The site on the mitochondrial large ribosomal subunit protein mL67 (mhr1) of Schizosaccharomyces pombe posed a problem of polar recognition. Its helices and loops mix acidic, basic and amide side chains with tyrosines, and a binder must compensate for the water it strips from them. The structures and binding effects described here, however plausible, were computed and not measured.

Target sequence: MLEKNKYLYIFRHIQTNQVLLSQGNVLKKTALFQLPYPLQKPVAPNGMRPAKLRKDHWVPLLKVEFPNESMFQSVFMQLLNYRKYRSVQPLTSDLLKLPIPVRRRKIMRQEVPNTIADLADILNKEKFPENSVRLQLSDKSDSEYADWPPSVQIDSEEIKLSRGFREKTTVDEAR

Starting antibody Fv: VH: QVTLKESGPTLVKPTQTLTLTCTFSGFSLSTYGVGVAWIRQPPGKALEWLAHIDWDDDKRYYPALKNRLTITKDTSKNQVVLTMTNMDPVDTATYYCARIRLYDYSGYFDLWGQGTLVTVSS VL: EIVLTQSPDFQSVTPKEKVTITCRASQSIGSYIHWYQQKPDQYPKLLIKYASQSFSGVPSRFSGSGSGTDFTLTINSLEAEDAATYYCQQYDSLPLTFGQGTKVEIK

Predicted structure:
Amino acid sequence: MLEKNKYLYIFRHIQTNQVLLSQGNVLKKTALFQLPYPLQKPVAPNGMRPAKLRKDHWVPLLKVEFPNESMFQSVFMQLLNYRKYRSVQPLTSDLLKLPIPVRRRKIMRQEVPNTIADLADILNKEKFPENSVRLQLSDKSDSEYADWPPSVQIDSEEIKLSRGFREKTTVDEAR
Amino acid sequence: QVTLKESGPTLVKPTQTLTLTCTFSGFSLSTYGVGVAWIRQPPGKALEWLAHIDWDDDKRYYPALKNRLTITKDTSKNQVVLTMTNMDPVDTATYYCARIRLYDYSGYFDLWGQGTLVTVSS
Amino acid sequence: EIVLTQSPDFQSVTPKEKVTITCRASQSIGSYIHWYQQKPDQYPKLLIKYASQSFSGVPSRFSGSGSGTDFTLTINSLEAEDAATYYCQQYDSLPLTFGQGTKVEIK
Repeated sequence: MLEKNKYLYIFRHIQTNQVLLSQGNVLKKTALFQLPYPLQKPVAPNGMRPAKLRKDHWVPLLKVEFPNESMFQSVFMQLLNYRKYRSVQPLTSDLLKLPIPVRRRKIMRQEVPNTIADLADILNKEKFPENSVRLQLSDKSDSEYADWPPSVQIDSEEIKLSRGFREKTTVDEAR
Repeated sequence: QVTLKESGPTLVKPTQTLTLTCTFSGFSLSTYGVGVAWIRQPPGKALEWLAHIDWDDDKRYYPALKNRLTITKDTSKNQVVLTMTNMDPVDTATYYCARIRLYDYSGYFDLWGQGTLVTVSS
Repeated sequence: EIVLTQSPDFQSVTPKEKVTITCRASQSIGSYIHWYQQKPDQYPKLLIKYASQSFSGVPSRFSGSGSGTDFTLTINSLEAEDAATYYCQQYDSLPLTFGQGTKVEIK
């Protein structure tokens, strides 16, 4: 019961590099409400029409295992708050001077590094035991976006990419 | 352990060129969002940003001093070098190198060297 | 160039009392302001980033607030070790600029 969910899953869009946070290893449509853009404006006044979810367009970025559900929930909510806060901040004056296509590309390219830096900032402020948080990346070089606290153990194995966090078994490889 | 340390001459004569080296360890300038900056502080006065160079080799200079400043990096040696030409007694200051975090196209300095006092006098 | 004007230039404050330092920008800079502490004969240390986000290892008595043009650094209950000069710094646009500093002393 207390161990139902102690995993954070983060996905990256293959084309735009936008990021989605997930409590599960499979994305749900409701995760799209995290996207600051392109905005999926409500067609009707009383609702928000989610962006089309193309699950084949979202690949694993990283996975975090926490010691327990309580720590997972704390970090997950803080990450969501960081993203919401960033989404409502005005852009810097220097960004606004750039042509719109250039500006848009620069902002989108920042989502992966920003999310990883936010995660590390949260973990550096938390008082977790040494090596109690296991981080696994799809591309280990992405760990270079931040300085990690002693509580984080970075897994030497990368997540094997297909379109999810599911790995093929050794039985499949023996075939 | 992440450190930066400034090195170079502590006494320079007017009109001479100052060359300062920042040697750092525990981080890489090839890391996205990382840069190294030079900031100076005249005795008893405020901090003044001079220049920074980032992971993408983008260089930014304080406009009034741009013609006197050159910033370069050697990522393999973990070094950043500042050259400032035509030194004057008003340039007497403690010179710091610092790591700048360039997230969100803004920046702050999360790690500083201990600084080196450079005196410009005849 | 964005000018940051701090107030006051100097404060002498009784221990355990509240310290308030303001920083006013010459134009709107959103929340792109950061605060530093520099103790005598030391290098500066980051306290607050993005107006209100506490940096790792900073005591909880330090807090920041504001947006736009008016920003505040607050020390809830001044400790003797907090005697220092405090600087605000912006990077909403280049050139990157600092305020003139606010010196805080123990009365």

HC and LC mark residues of the binder's heavy and light chains, numbered sequentially along each; unprefixed residues belong to the target.

## Round 1

HC Y105→H replaced a tyrosine that lay against L95, K106 and Q110 and hydrogen-bonded to the K106 backbone. The change did not appreciably alter predicted affinity and was not kept. Histidine retained only the L95 and K106 packing, suggesting that the tyrosine's hydrogen bond was dispensable.

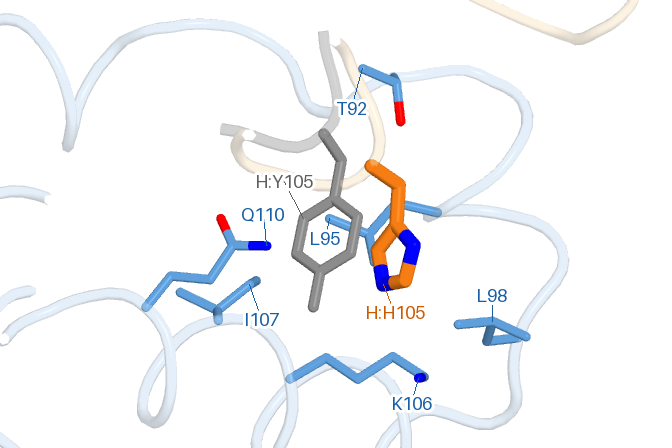
HC Y105→H near L95, K106 and Q110, with the old side chain gray, the new one orange and target residues blue. These views use one predicted model apiece and draw its polar contacts as dashes; the text counts only contacts that most of the models share.

## Round 2

HC L102→Y + HC Y105→A + HC L111→Y removed the same ring and replaced two leucines lacking steady target contacts. Predicted binding moved in neither direction, and the starting design stayed. Alanine touched L95 and bonded to Q110 through its backbone. HC Y103 gained hydrogen bonds to R86 and D118 while HC D104 lost its links to R86 and N114, possibly an even trade.

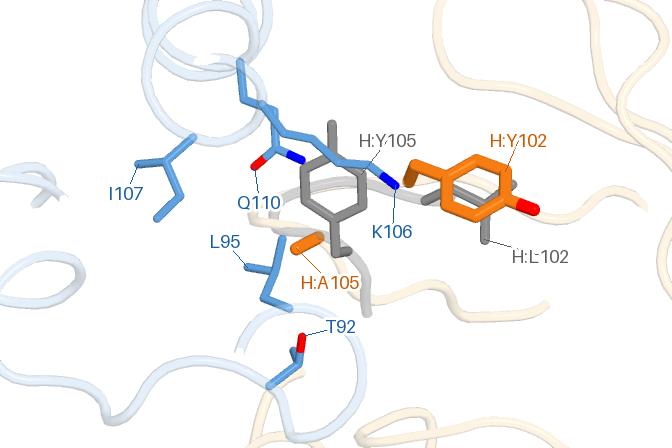
HC L102→Y + HC Y105→A, shown with L95, K106 and Q110.

## Round 3

HC D104→E + HC Y105→S altered that tyrosine and an aspartate that paired with R86 and hydrogen-bonded to N114. Relative to the best design so far, modelled binding deteriorated, and both were dropped. Glutamate still paired with R86, but serine only grazed the target, the binder shifted, and HC R99 and HC R101 lost their salt bridges to D147. The longer acid may have displaced the loop.

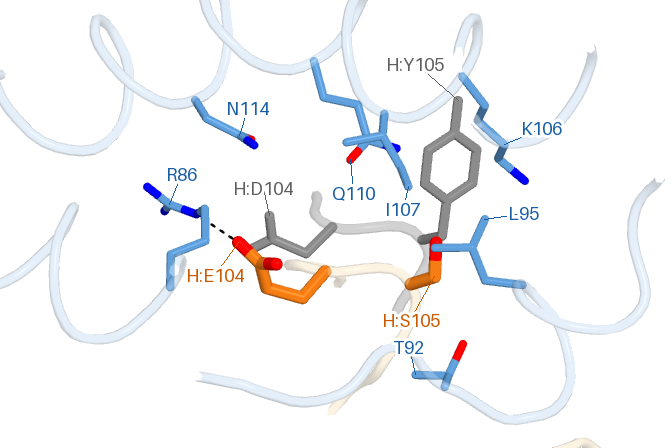
HC D104→E + HC Y105→S, shown with R86, Q110 and N114.

## Round 4

LC D92→E lengthened a CDR-L3 aspartate that made several hydrogen bonds to S93. The change left predicted affinity about the same and was set aside. Glutamate still bonded to the side chain and backbone of S93, which probably explained the tolerance.

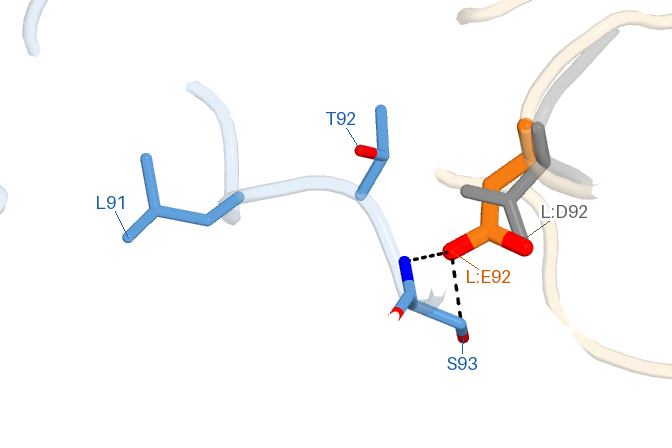
LC D92→E beside L91, T92 and S93.

## Round 5

HC L102→W + HC Y105→S enlarged a leucine with no steady partner and shrank the tyrosine lying against L95, K106 and Q110. Predicted binding moved sharply upward, making this the best design so far.

Serine bonded to Q110 through both backbone and hydroxyl, a good match for an amide, while tryptophan made no stable contact. HC Y103 settled against R86 and N114 and bonded to D118, although similar contacts had brought no net gain in round 2. The pair may have reshaped CDR-H3, but neither could be credited alone.

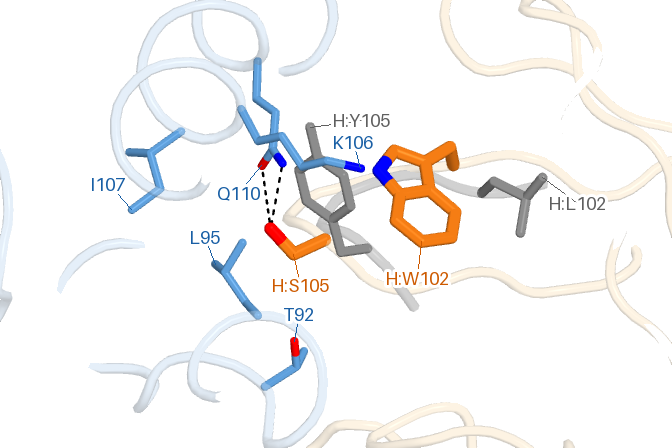
HC L102→W + HC Y105→S, shown with L95, K106 and Q110.

## Round 6

HC Y103→W + HC S105→H + LC Y32→F changed, respectively, the tyrosine bridging R86 and D118, the serine bonded to Q110, and a tyrosine bonded to the P90 backbone. Modelled binding deteriorated severely, and the set was discarded. The binder could not be placed reliably, so no contacts were available to explain the loss.

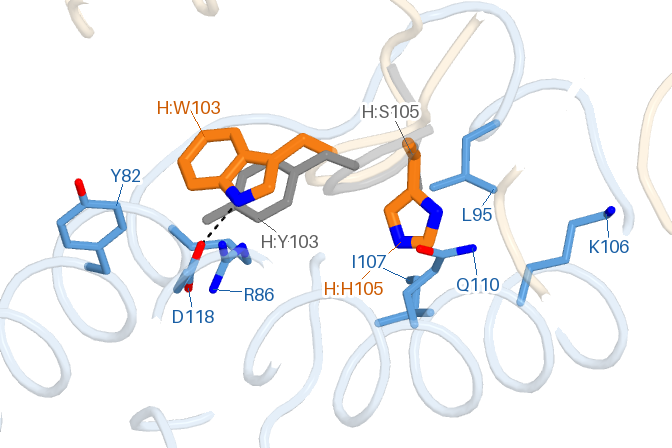
HC Y103→W + HC S105→H, shown with R86, Q110 and D118.

## Round 7

HC D54→Y + HC W102→Y + HC L111→Y put tyrosines at three positions without steady target contacts. Together they made little difference to expected affinity and were not adopted. HC Y102 packed against Q110 and hydrogen-bonded to it, perhaps adding little at a glutamine that was already engaged.

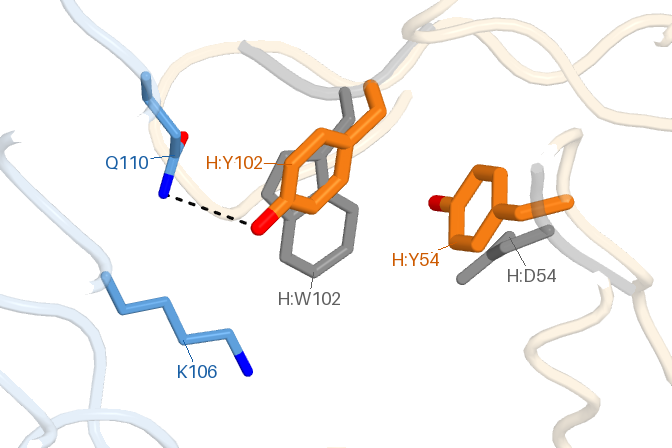
HC D54→Y + HC W102→Y, shown with K106 and Q110.

## Round 8

HC W102→Y + HC S106→G + HC L111→Y also replaced residues with no stable partner. The predicted direction was probably downward, and the set was dropped. HC Y111 bonded to D147, but HC S105 lost its backbone bond to Q110 and LC S31 its bond to Q89. Glycine may have loosened CDR-H3.

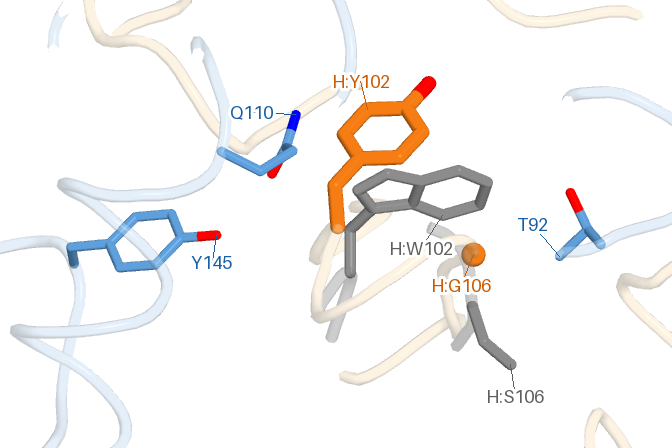
HC W102→Y + HC S106→G, shown with T92, Q110 and Y145.

## Round 9

HC W102→Y + HC L111→Y + LC F55→Y combined the same two tyrosines with a mutation in CDR-L2, again where steady contacts were absent. Relative to the best design so far, computed binding improved, and all three were carried forward. Only HC Y111 reached the target, brushing D147, so contacts did not explain the gain. Comparison with rounds 7 and 8 pointed tentatively to LC Y55.

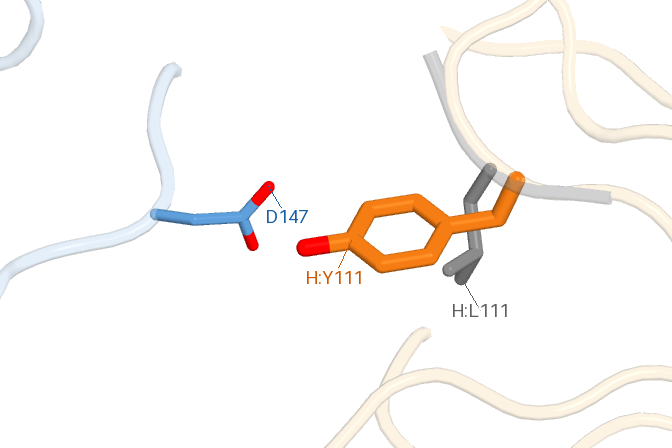
HC L111→Y near D147.

## Round 10

HC Y32→L + HC R101→H replaced a ring resting on P113 and Y145 and an arginine bonded to D147 and the Y145 backbone. The change decreased predicted affinity and was rejected. Leucine met V112 and P113, and histidine held Y145, but the binder shifted and both salt bridges to D147 disappeared. Shorter and mostly neutral, histidine was probably a poor partner for that carboxylate.

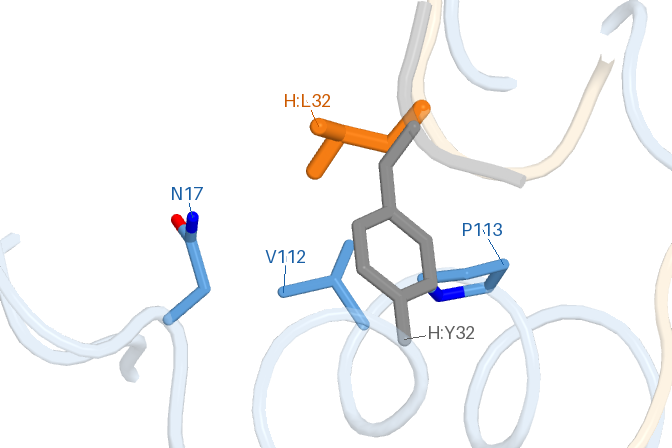
HC Y32→L near V112 and P113, with the old binder overlaid on the new pose.

## Round 11

HC Y102→F + LC Y55→F removed hydroxyls from two tyrosines, neither in steady contact with the target. Predicted binding moved downward, so both tyrosines stayed. The phenylalanines made no stable contacts either, but LC S56 lost its hydrogen bond to the N124 backbone, suggesting an indirect effect on loop shape.

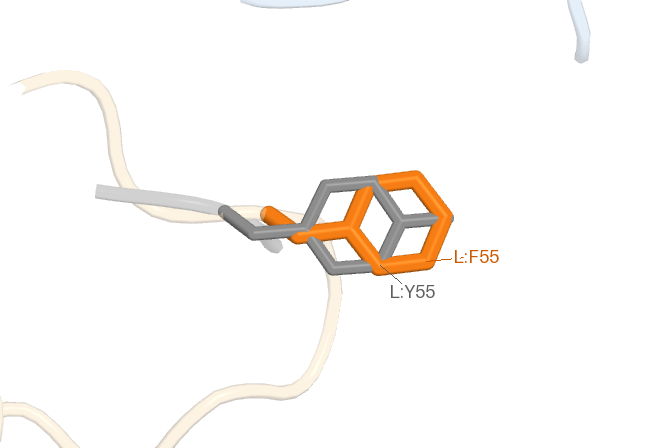
LC Y55→F, with no target residue close enough to draw.

## Round 12

HC Y103→W + LC Y55→F paired that LC reversion with replacement of the tyrosine that bonded to R86 and D118 and rested on N114 and A117. Modelled binding deteriorated greatly, and neither was kept. Tryptophan bonded to D118 and lay against Y85 and R86, but lacked the R86 hydrogen bond and the N114 and A117 packing. Unlike a hydroxyl, its ring NH cannot both donate and accept, a likely cause, though the LC mutation may have contributed.

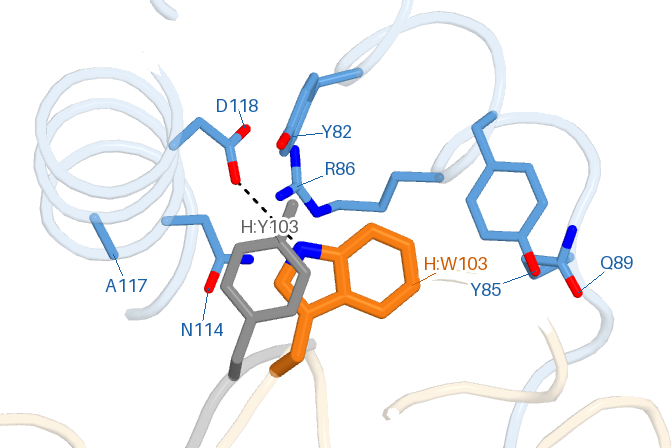
HC Y103→W among Y85, R86, N114, A117 and D118.

## Round 13

HC D54→Y + LC S31→Y + LC Q53→R replaced an aspartate without steady contacts, a serine bonded to Y85 and Q89, and a glutamine that skimmed Y82, Y85 and K125. The change increased predicted affinity, and all three were retained.

LC Y31 lay against Y85 and Q89. LC R53 rested on Y82, bonded to its backbone and formed a salt bridge with D118, while HC Y54 found no partner. Added aromatic packing and charge pairing plausibly supplied the gain, in unknown shares.

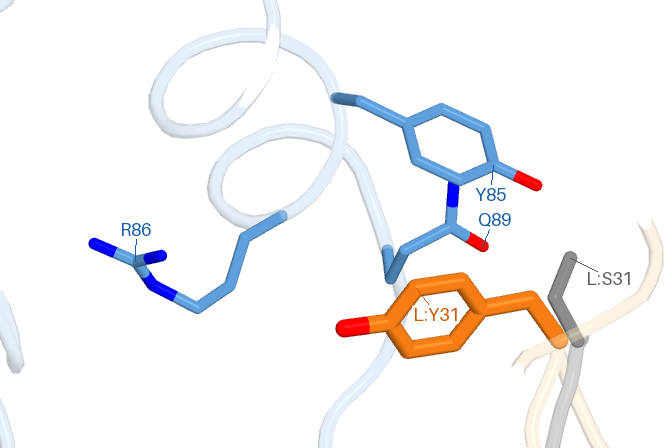
LC S31→Y beside Y85, R86 and Q89.

## Round 14

HC S105→H replaced the serine doubly bonded to Q110. Predicted binding moved neither way, and serine stayed. Histidine lay against L95, K106 and Q110, its packing apparently making up for the lost hydrogen bonds.

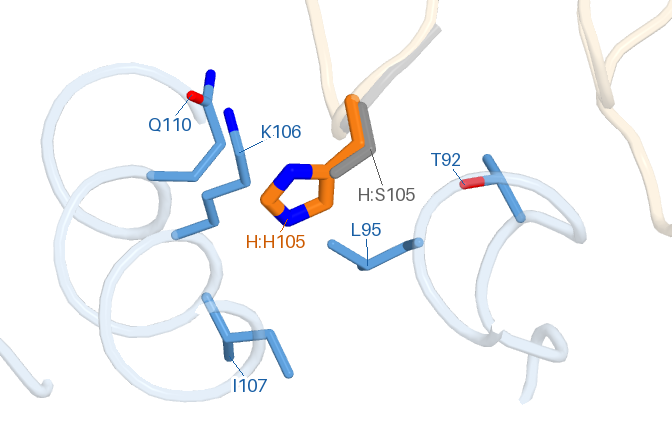
HC S105→H beside L95, K106 and Q110.

## Round 15

HC T31→K + LC Y55→F changed a threonine touching E144 and a tyrosine with no steady contact. Expected binding persisted essentially unchanged, and the pair was not adopted. Lysine formed a salt bridge with E144, which may have been worth little or been offset by loss of the LC hydroxyl.

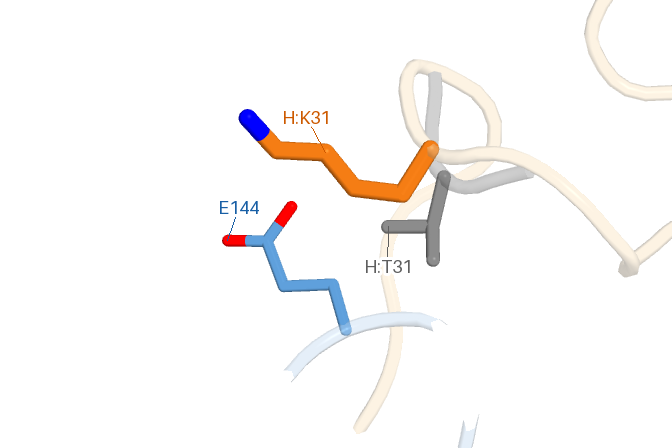
HC T31→K beside E144.

## The resulting design

The overall best design came from round 13 and was predicted to bind far better than the start. It carried HC D54→Y + HC L102→Y + HC Y105→S + HC L111→Y + LC S31→Y + LC Q53→R + LC F55→Y.

Final sequence: VH: QVTLKESGPTLVKPTQTLTLTCTFSGFSLSTYGVGVAWIRQPPGKALEWLAHIYWDDDKRYYPALKNRLTITKDTSKNQVVLTMTNMDPVDTATYYCARIRYYDSSGYFDYWGQGTLVTVSS VL: EIVLTQSPDFQSVTPKEKVTITCRASQSIGYYIHWYQQKPDQYPKLLIKYASRSYSGVPSRFSGSGSGTDFTLTINSLEAEDAATYYCQQYDSLPLTFGQGTKVEIK

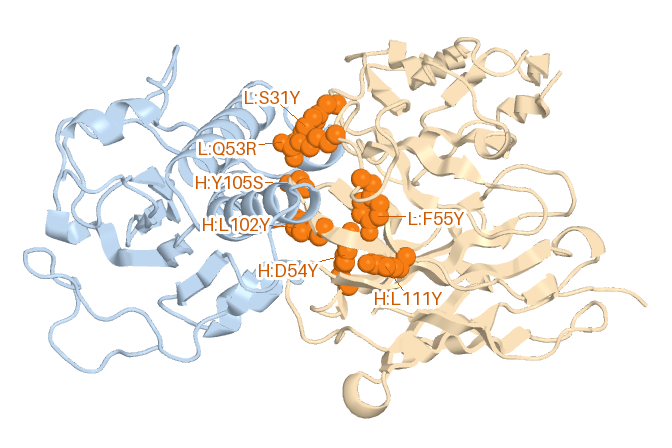
The final complex, with the target pale blue, the binder pale orange and the mutated side chains as orange spheres.

The predictions favored an interface centered on CDR-H3, with tyrosine at HC 103 bridging R86 and D118, and arginines at HC 99 and 101 facing D147. HC Y102, HC S105 and the HC D104 backbone bonded to Q110, although histidine served about equally at HC 105. On the light chain, the favored combination placed an aromatic ring at LC 31 against Y85 and Q89, cations at LC 49 and 53 opposite D121 and D118, and either acid at LC 92 beside S93. Tyrosines at HC 102 and LC 55 were jointly preferred to phenylalanines.

The predictions argued against tryptophan at HC 103, glutamate at HC 104, leucine at HC 32 with histidine at HC 101, and probably glycine at HC 106, though each was tested only alongside other mutations. Above all, they favored adding contacts while preserving the tyrosine bridge between R86 and D118 and the salt bridges to D147.